# Shaping a nanobody against the GCN5 bromodomain

The target is the bromodomain of the histone acetyltransferase GCN5 from Debaryomyces hansenii. Its site spans loops and neighboring helices, mixing aromatic and aliphatic side chains with acidic and polar ones.

Target sequence: PKRGPHYNFMVTLLSELTNHPSAWPFSTPVNKEEVGDYYDVIKEPMDLSTMESKLENDKYDSFDQFLYDARLIFNNCRSYNADSTTYFKNATKLEKFMNNKIKDS

Starting nanobody: QVQLQESGGGLVQPGGSLRLSCAASGFTFSSYNMYWVRQAPEKGLEWVSTIRHNGGTTYYKDSVKGRFTVSRDNAKNTLYLQMNSLKPEDAAQYYCATPSDGSRSNLAYRGQGTQVTVSS

Here is the predicted structure of the unmutated complex.
């Protein structure tokens, strides 16, 4: 399969995000059976496992599309959770980590 | 440490009412969305209702809309569920929960639950 010019960077970055200590709230989709209001509140859900699947299936035509999904993870979390919660703080930490990795590349 | 304790369950006839309470401690209650879930024998946990931290917007499973009302008193760290027009299918162990922890890694801070029985 043919891959774009940013594919290897996206694979590496996603792996680094997934392995980051602050990533655990974002690893898989929110469980609708336990958090039944989540999908009424959040209209564009995203998580790291979904990003991995999209990357493997060549769904990112550009690095900007990858970044859009990553920022959905962080923005959804901060929209759904109060700013005093661990989840909100983890989203901010992980986003800062991602931004630093992008800057250094 | 997070502690949740449910109370107010009991035996009622169909059409009756109960009010459940959940006393919370060990976390900043006002900052967290709060949830009621229930479990009938041989069934998994079933979401019943959410009350959000910001503004107290409420959400309900379709089968309980119009009959159940969730509310919270942040000054007392207490969550409530007013259950009206109870049906046999509402019989279950009821738990309060906070899913900010329950959806991802160390989930389902919930108490021992309180039993609701609806008998003919």
């Amino acid at each position: 399969p043919k891959r774009g010019p940013h594919y290897n960077f996206m694979v590496t970055l996603l792996s680094e995000l997934t392995n980051h200590p602050s990533a655990w709230p974002f690893s898989t989709p929110v469980n609708k059976e336990e958090v039944g209001d989540y999908y009424d509140v959040i209209k564009e859900p995203m998580d790291l496992s979904t990003m991995e699947s999209k990357l493997e299936n060549d769904k990112y035509d550009s690095f900007d599309q990858f970044l859009y999904d990553a920022r959905l993870i962080f923005n959804n979390c901060r929209s759904y959770n109060a700013d005093s919660t661990t989840y909100f703080k983890n989203a901010t930490k992980l986003e800062k980590f991602m931004n630093n990795k992008i800057k250094d590349s | 440490q997070v502690q949740l304790q449910e109370s107010g369950g009991g035996l009622v006839q169909p059409g009756g009412s109960l009010r459940l309470s959940c006393a919370a401690s060990g976390f900043t209650f006002s900052s967290y969305n709060m949830y009621w879930v229930r479990q009938a024998p041989e069934k998994g946990l079933e979401w019943v209702s959410t009350i959000r931290h910001n503004g107290g917007t409420t959400y309900y499973k379709d089968s309980v809309k119009g009959r159940f009302t969730v509310s919270r008193d942040n000054a007392k760290n207490t969550l409530y569920l007013q259950m009206n027009s109870l049906k046999p299918e509402d019989a279950a162990q009821y738990y309060c929960a906070t899913p900010s922890d329950g959806s991802r890694s160390n989930l389902a801070y919930r108490g021992q639950g309180t039993q609701v029985t609806v008998s003919s």

Numbering runs sequentially along each chain rather than following an antibody scheme, and all mutations are in the binder. Every structure and outcome here is computed from models of the interface, not measured. Each design modifies the current lead, initially the starting nanobody.

## CDR1 and CDR2

What does Asn33→Ile + Tyr59→Lys do across CDR1 and CDR2?

Prediction: The pair is predicted to destabilize the complex greatly and is discarded. Binder Asn33 originally grazes target Tyr80, while binder Tyr59 lies against target Asp37, Asp40 and Val41. The mutant cannot be placed reliably, and neither mutation can be blamed alone.

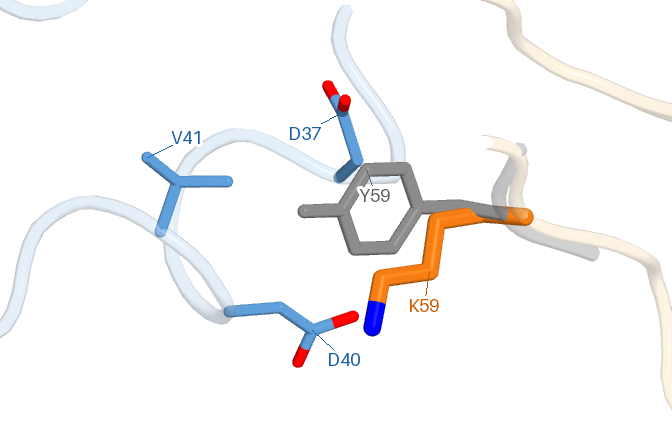
Tyr59→Lys is shown with the old side chain gray, the new one orange, and target Asp37, Asp40 and Val41 blue. The close-ups each come from a single predicted structure, whose polar contacts are dashed; some don't hold up in repeat predictions, and the text doesn't count them.

How does Tyr35→Gly + Tyr59→Phe fare in the same loops?

Prediction: Modelled stability stays about level, and the current lead stands. Binder Phe59 preserves the packing against target Asp37, Asp40 and Val41, but binder Gly35 loses tyrosine's contact with target Val35 and hydrogen bond to target Tyr80. The pose shifts, bringing binder Asp101 against target Tyr38 and Cys77, which may offset the losses.

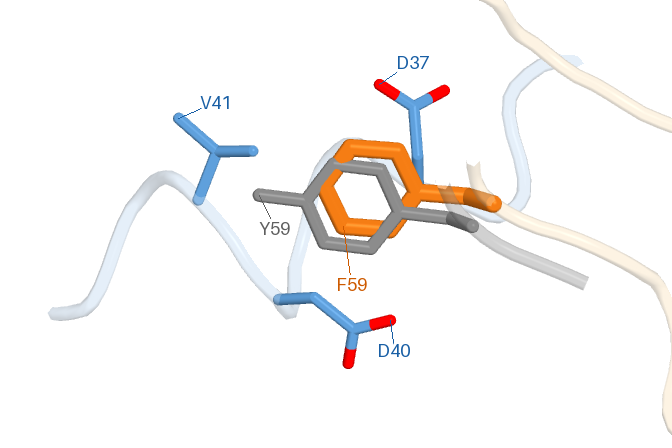
Tyr59→Phe appears beside target Asp37, Asp40 and Val41.

What follows from Arg52→Leu in CDR2?

Prediction: Severe destabilization is expected, so arginine stays. It forms a salt bridge with target Asp37, rests against target Val41 and Tyr80, and hydrogen-bonds to the latter's backbone. Leucine can supply neither polar interaction, which probably explains why no dependable pose emerges.

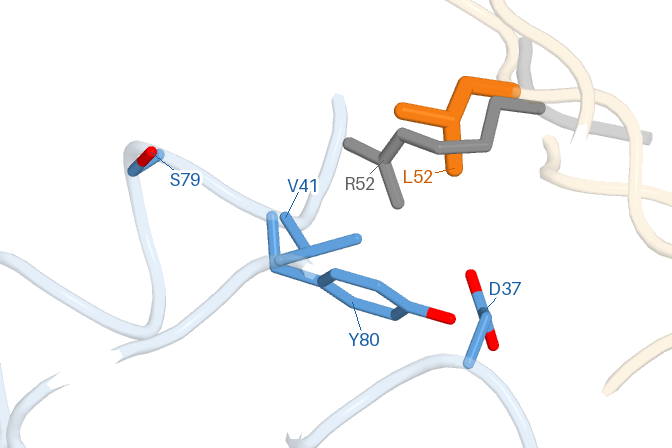
Arg52→Leu is shown with target Asp37, Val41, Ser79 and Tyr80.

## CDR3 and the target's aromatic residues

How does the complex respond to Arg104→Phe?

Prediction: Its computed stability is essentially unchanged, and the mutation is left behind. Arginine leans on target Trp24, whereas phenylalanine settles among target Pro25, Val30, Tyr38, Tyr80, Asn81 and Tyr87. That largely hydrophobic setting should suit a ring, so the contacts leave the absent gain unexplained.

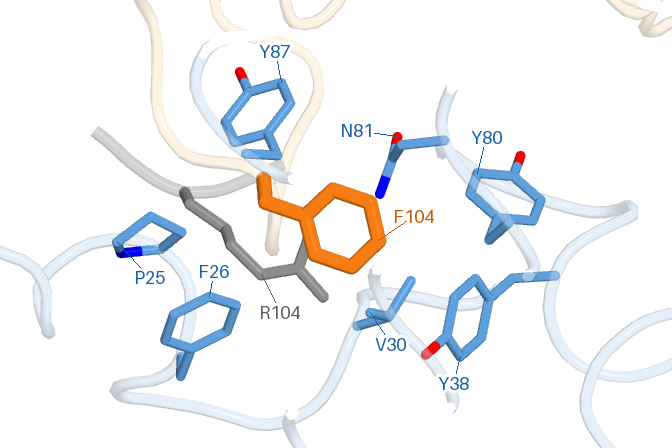
Arg104→Phe is drawn among target residues including Pro25, Val30, Tyr80 and Tyr87.

What happens with Asp101→Trp + Asn106→Tyr?

Prediction: This design is predicted to stabilize the complex and becomes the current lead. Neither original residue contacts the target consistently. Binder Tyr106 now nestles against target Val30, Val35, Tyr80 and Tyr87, hydrogen-bonds to target Asn81, and uses its backbone to bond with target Glu34 and Tyr87. Binder Trp101 only brushes target Thr86, though this design alone cannot apportion credit.

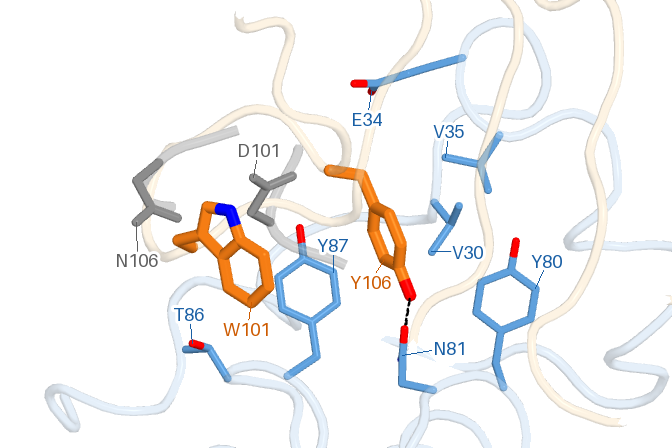
Asp101→Trp + Asn106→Tyr is shown near target Val30, Val35, Tyr80, Asn81, Thr86 and Tyr87, with the old binder overlaid on the new pose.

What does the reversal Trp101→Asp do?

Prediction: It is predicted to stabilize the complex further and is carried forward. Aspartate replaces a glancing contact with packing and a hydrogen bond at target Thr86, a polar spot that may accommodate tryptophan poorly. The current lead now differs from the start only by Asn106→Tyr, isolating that mutation as beneficial.

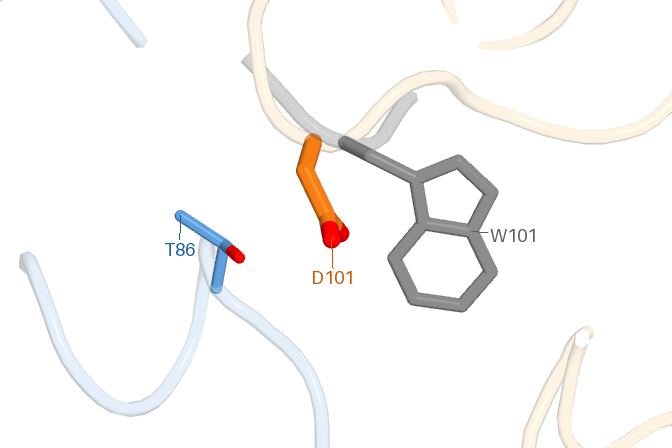
Trp101→Asp appears beside target Thr86.

## Around CDR1 and CDR2

What is the effect of Tyr32→Gln in CDR1?

Prediction: A more stable complex is expected, and glutamine joins the current lead. Tyrosine rests against target Thr85, which glutamine scarcely reaches. A flexible polar side chain may suit this polar edge, but the reduced contact does not itself explain the gain.

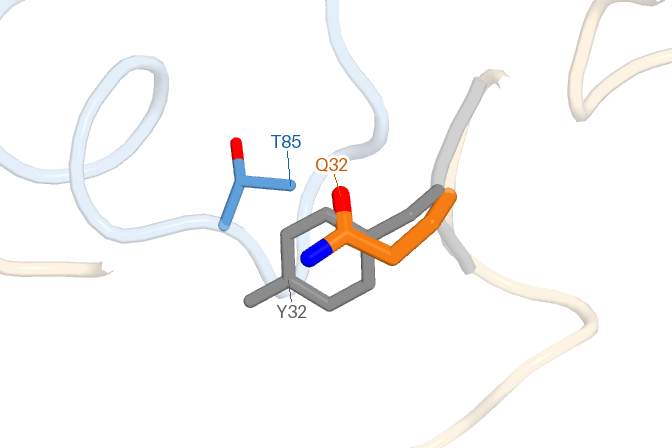
Tyr32→Gln is shown next to target Thr85.

How does Arg52→Leu fare in this background?

Prediction: Leucine is predicted to destabilize the complex sharply and is rejected, again yielding no trustworthy pose. Here binder Arg52 lacks the salt bridge, yet lies against target Val41 and Tyr80 and hydrogen-bonds to the backbones of target Ser79 and Tyr80. Its value therefore seems to extend beyond charge pairing.

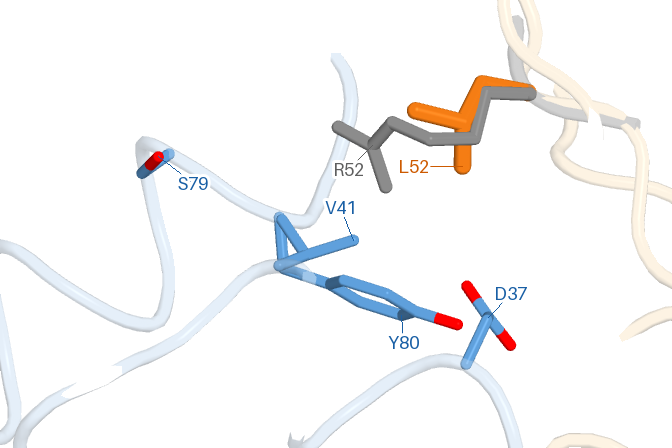
Arg52→Leu is overlaid on the earlier pose, near target Asp37, Val41, Ser79 and Tyr80.

What comes of Phe29→Val in CDR1?

Prediction: Valine is predicted to stabilize the complex and is kept. Neither side chain has a lasting target contact. Elsewhere, binder Arg52 regains its salt bridge to target Asp37, while binder Ser31 loses a hydrogen bond to target Ser84. The benefit is presumably indirect, perhaps through how the loop settles around a smaller residue.

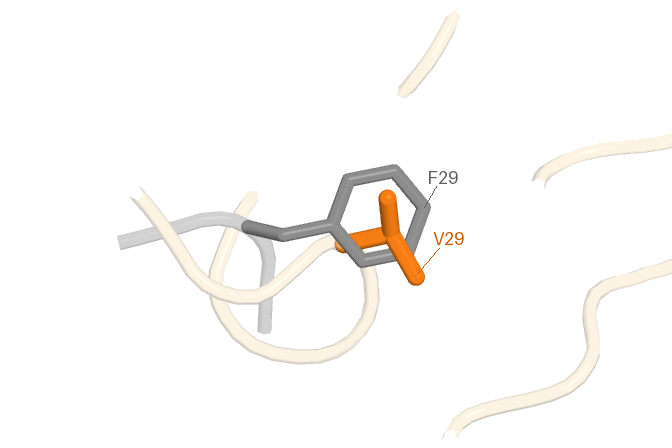
Phe29→Val is shown with no target residue near enough to draw.

## CDR3 and CDR1 near the target's tyrosines

What does Ser100→Ile do in CDR3?

Prediction: Expected stability hardly moves, so serine remains. A faint contact with target Tyr87 gives way to one with target Thr85, offering isoleucine little to bury against. Hydrogen bonds to target Glu33, Thr86 and Thr28 disappear elsewhere without evident cost.

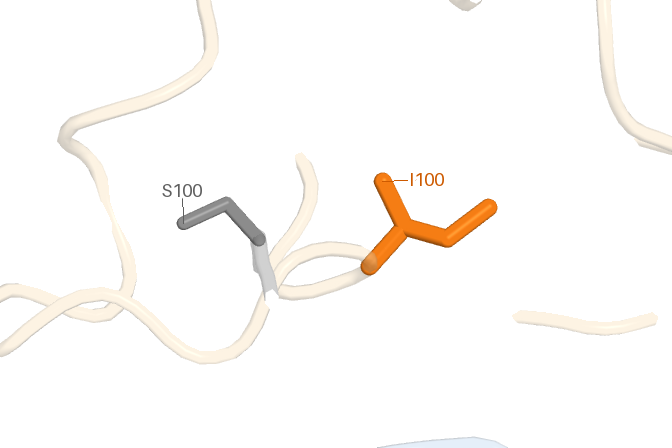
Ser100→Ile is shown with the old binder overlaid on the new pose and no target residue in range.

How does Asn33→Asp in CDR1 turn out?

Prediction: The mutation is predicted to destabilize the complex heavily and is dropped. In the current lead, asparagine hydrogen-bonds to the backbone of target Tyr80, a residue aspartate merely skims. The salt bridge from binder Arg52 to target Asp37 also vanishes. Losing the amide donor is a plausible cause, possibly compounded by negative charge near an acidic surface.

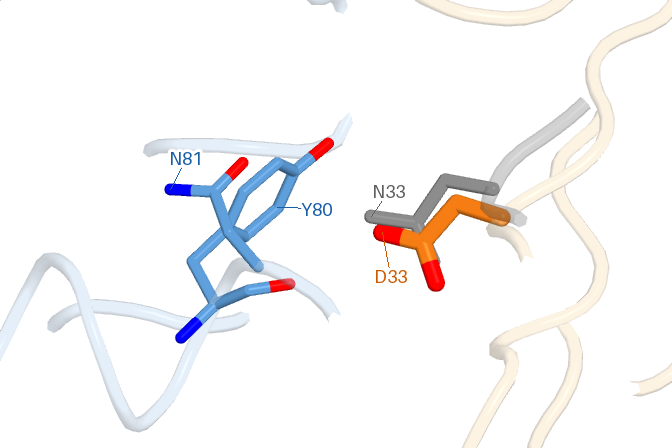
Asn33→Asp appears with target Tyr80 and Asn81.

## Along CDR3

What results from Arg104→Pro?

Prediction: The modelled complex is about as stable, and arginine is retained. Proline gives up packing on target Pro25 and a hydrogen bond to target Thr28, and only grazes target Trp24. New hydrogen bonds from the backbones of binder Tyr106 and Leu107 to target Glu34 may compensate.

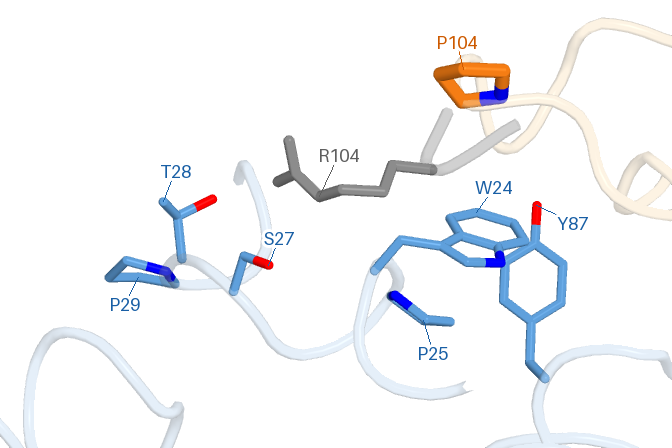
Arg104→Pro is drawn with target residues including Trp24, Pro25 and Thr28.

What about Ser103→Asn?

Prediction: No appreciable stability change is predicted, leaving the current lead in place. Both residues hydrogen-bond to target Tyr87 through their own backbone, which may be why the side-chain swap matters little.

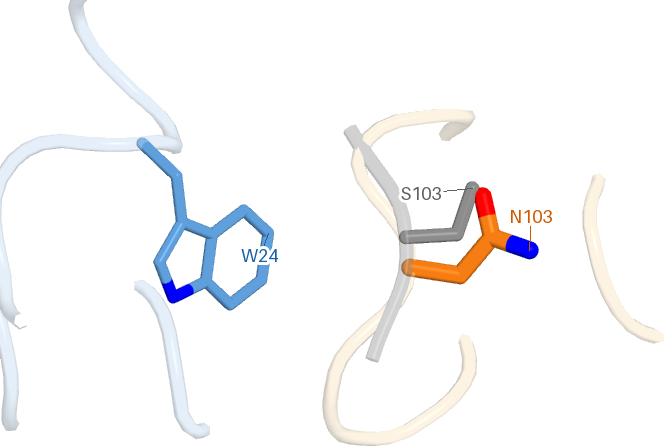
Ser103→Asn is shown near target Trp24.

How does Ser105→Arg perform?

Prediction: It is computed to be roughly neutral and is not adopted. Serine hydrogen-bonds to target Glu34 and, through its backbone, to target Tyr87. Arginine makes only marginal contact with either, forming no salt bridge despite its charge. A new backbone bond from binder Tyr106 to target Glu34 may soften the loss.

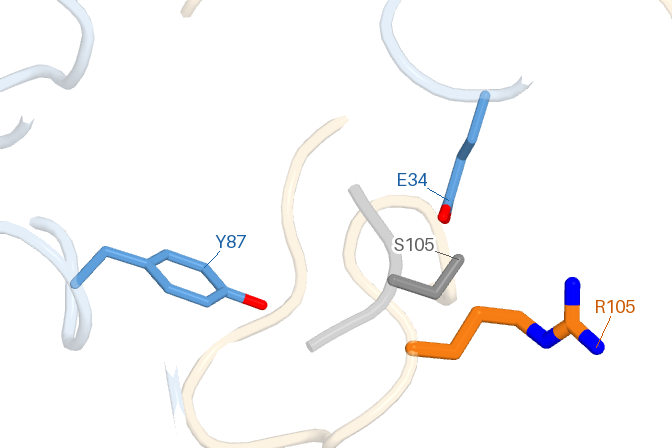
Ser105→Arg appears beside target Glu34 and Tyr87.

What happens with Ser100→Tyr?

Prediction: Predicted stability is similar, and serine stays. Where serine brushes target Tyr87, the ring skims target Ser84, Thr85 and Thr86. As with isoleucine, extra bulk apparently finds no snug place.

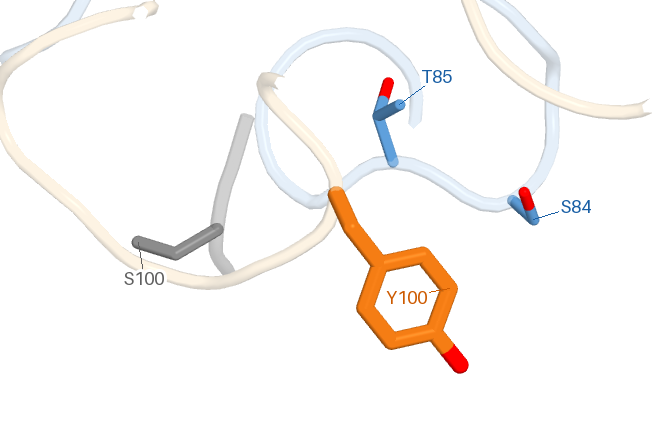
Ser100→Tyr is shown near target Ser84 and Thr85, with the old binder overlaid on the new pose.

What follows from Asp101→Gln?

Prediction: Glutamine is predicted neither to stabilize nor to destabilize the complex noticeably, so aspartate remains. The hydrogen bond to target Thr86 gives way to light contacts with target Ser84, Thr85 and Thr86. That bond thus looks dispensable, suggesting that tryptophan's earlier disadvantage comes from bulk or hydrophobicity.

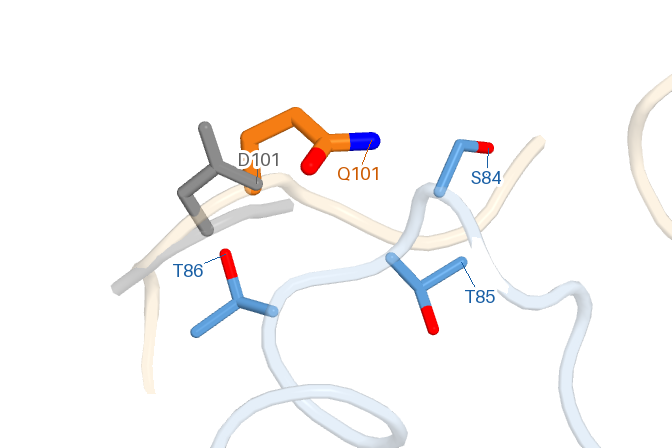
Asp101→Gln appears with target Ser84, Thr85 and Thr86.

## The whole interface

The best design carries Phe29→Val + Tyr32→Gln + Asn106→Tyr. Together these are predicted to stabilize the complex greatly relative to the start, with a confidently modelled interface.

Final nanobody: QVQLQESGGGLVQPGGSLRLSCAASGFTVSSQNMYWVRQAPEKGLEWVSTIRHNGGTTYYKDSVKGRFTVSRDNAKNTLYLQMNSLKPEDAAQYYCATPSDGSRSYLAYRGQGTQVTVSS

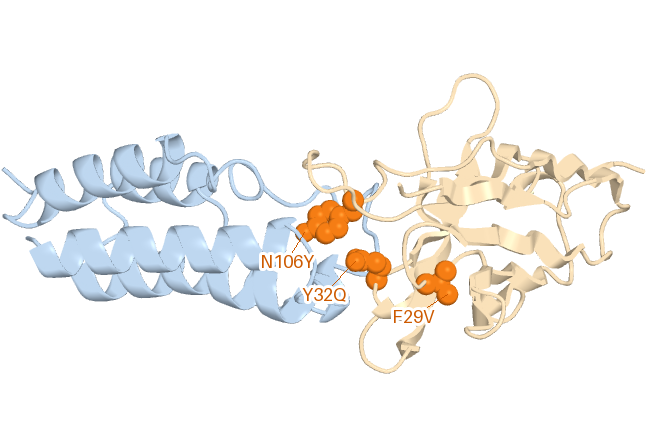
The final complex shows the target in pale blue, the binder in pale orange, and side chains that differ from the start as orange spheres.

The predictions favor a binder gathered around target Tyr80. Binder position 33 prefers a neutral amide that bonds to that residue's backbone, and position 52 prefers arginine, reaching both the backbone and target Asp37. Tyrosine at binder position 106 combines packing among the target's valines and tyrosines with a hydrogen bond to target Asn81. Binder Tyr35, Trp47, Thr50 and Tyr59 add supporting contacts, though none is tested alone.

In CDR1, the models also favor Val29, apparently indirectly, and Gln32, which ultimately hydrogen-bonds to target Ser84. Binder positions 100, 103, 104 and 105 tolerate the replacements tried without gaining from them. The predictions argue against leucine at 52, aspartate at 33, tryptophan at 101, and the combination Asn33→Ile + Tyr59→Lys.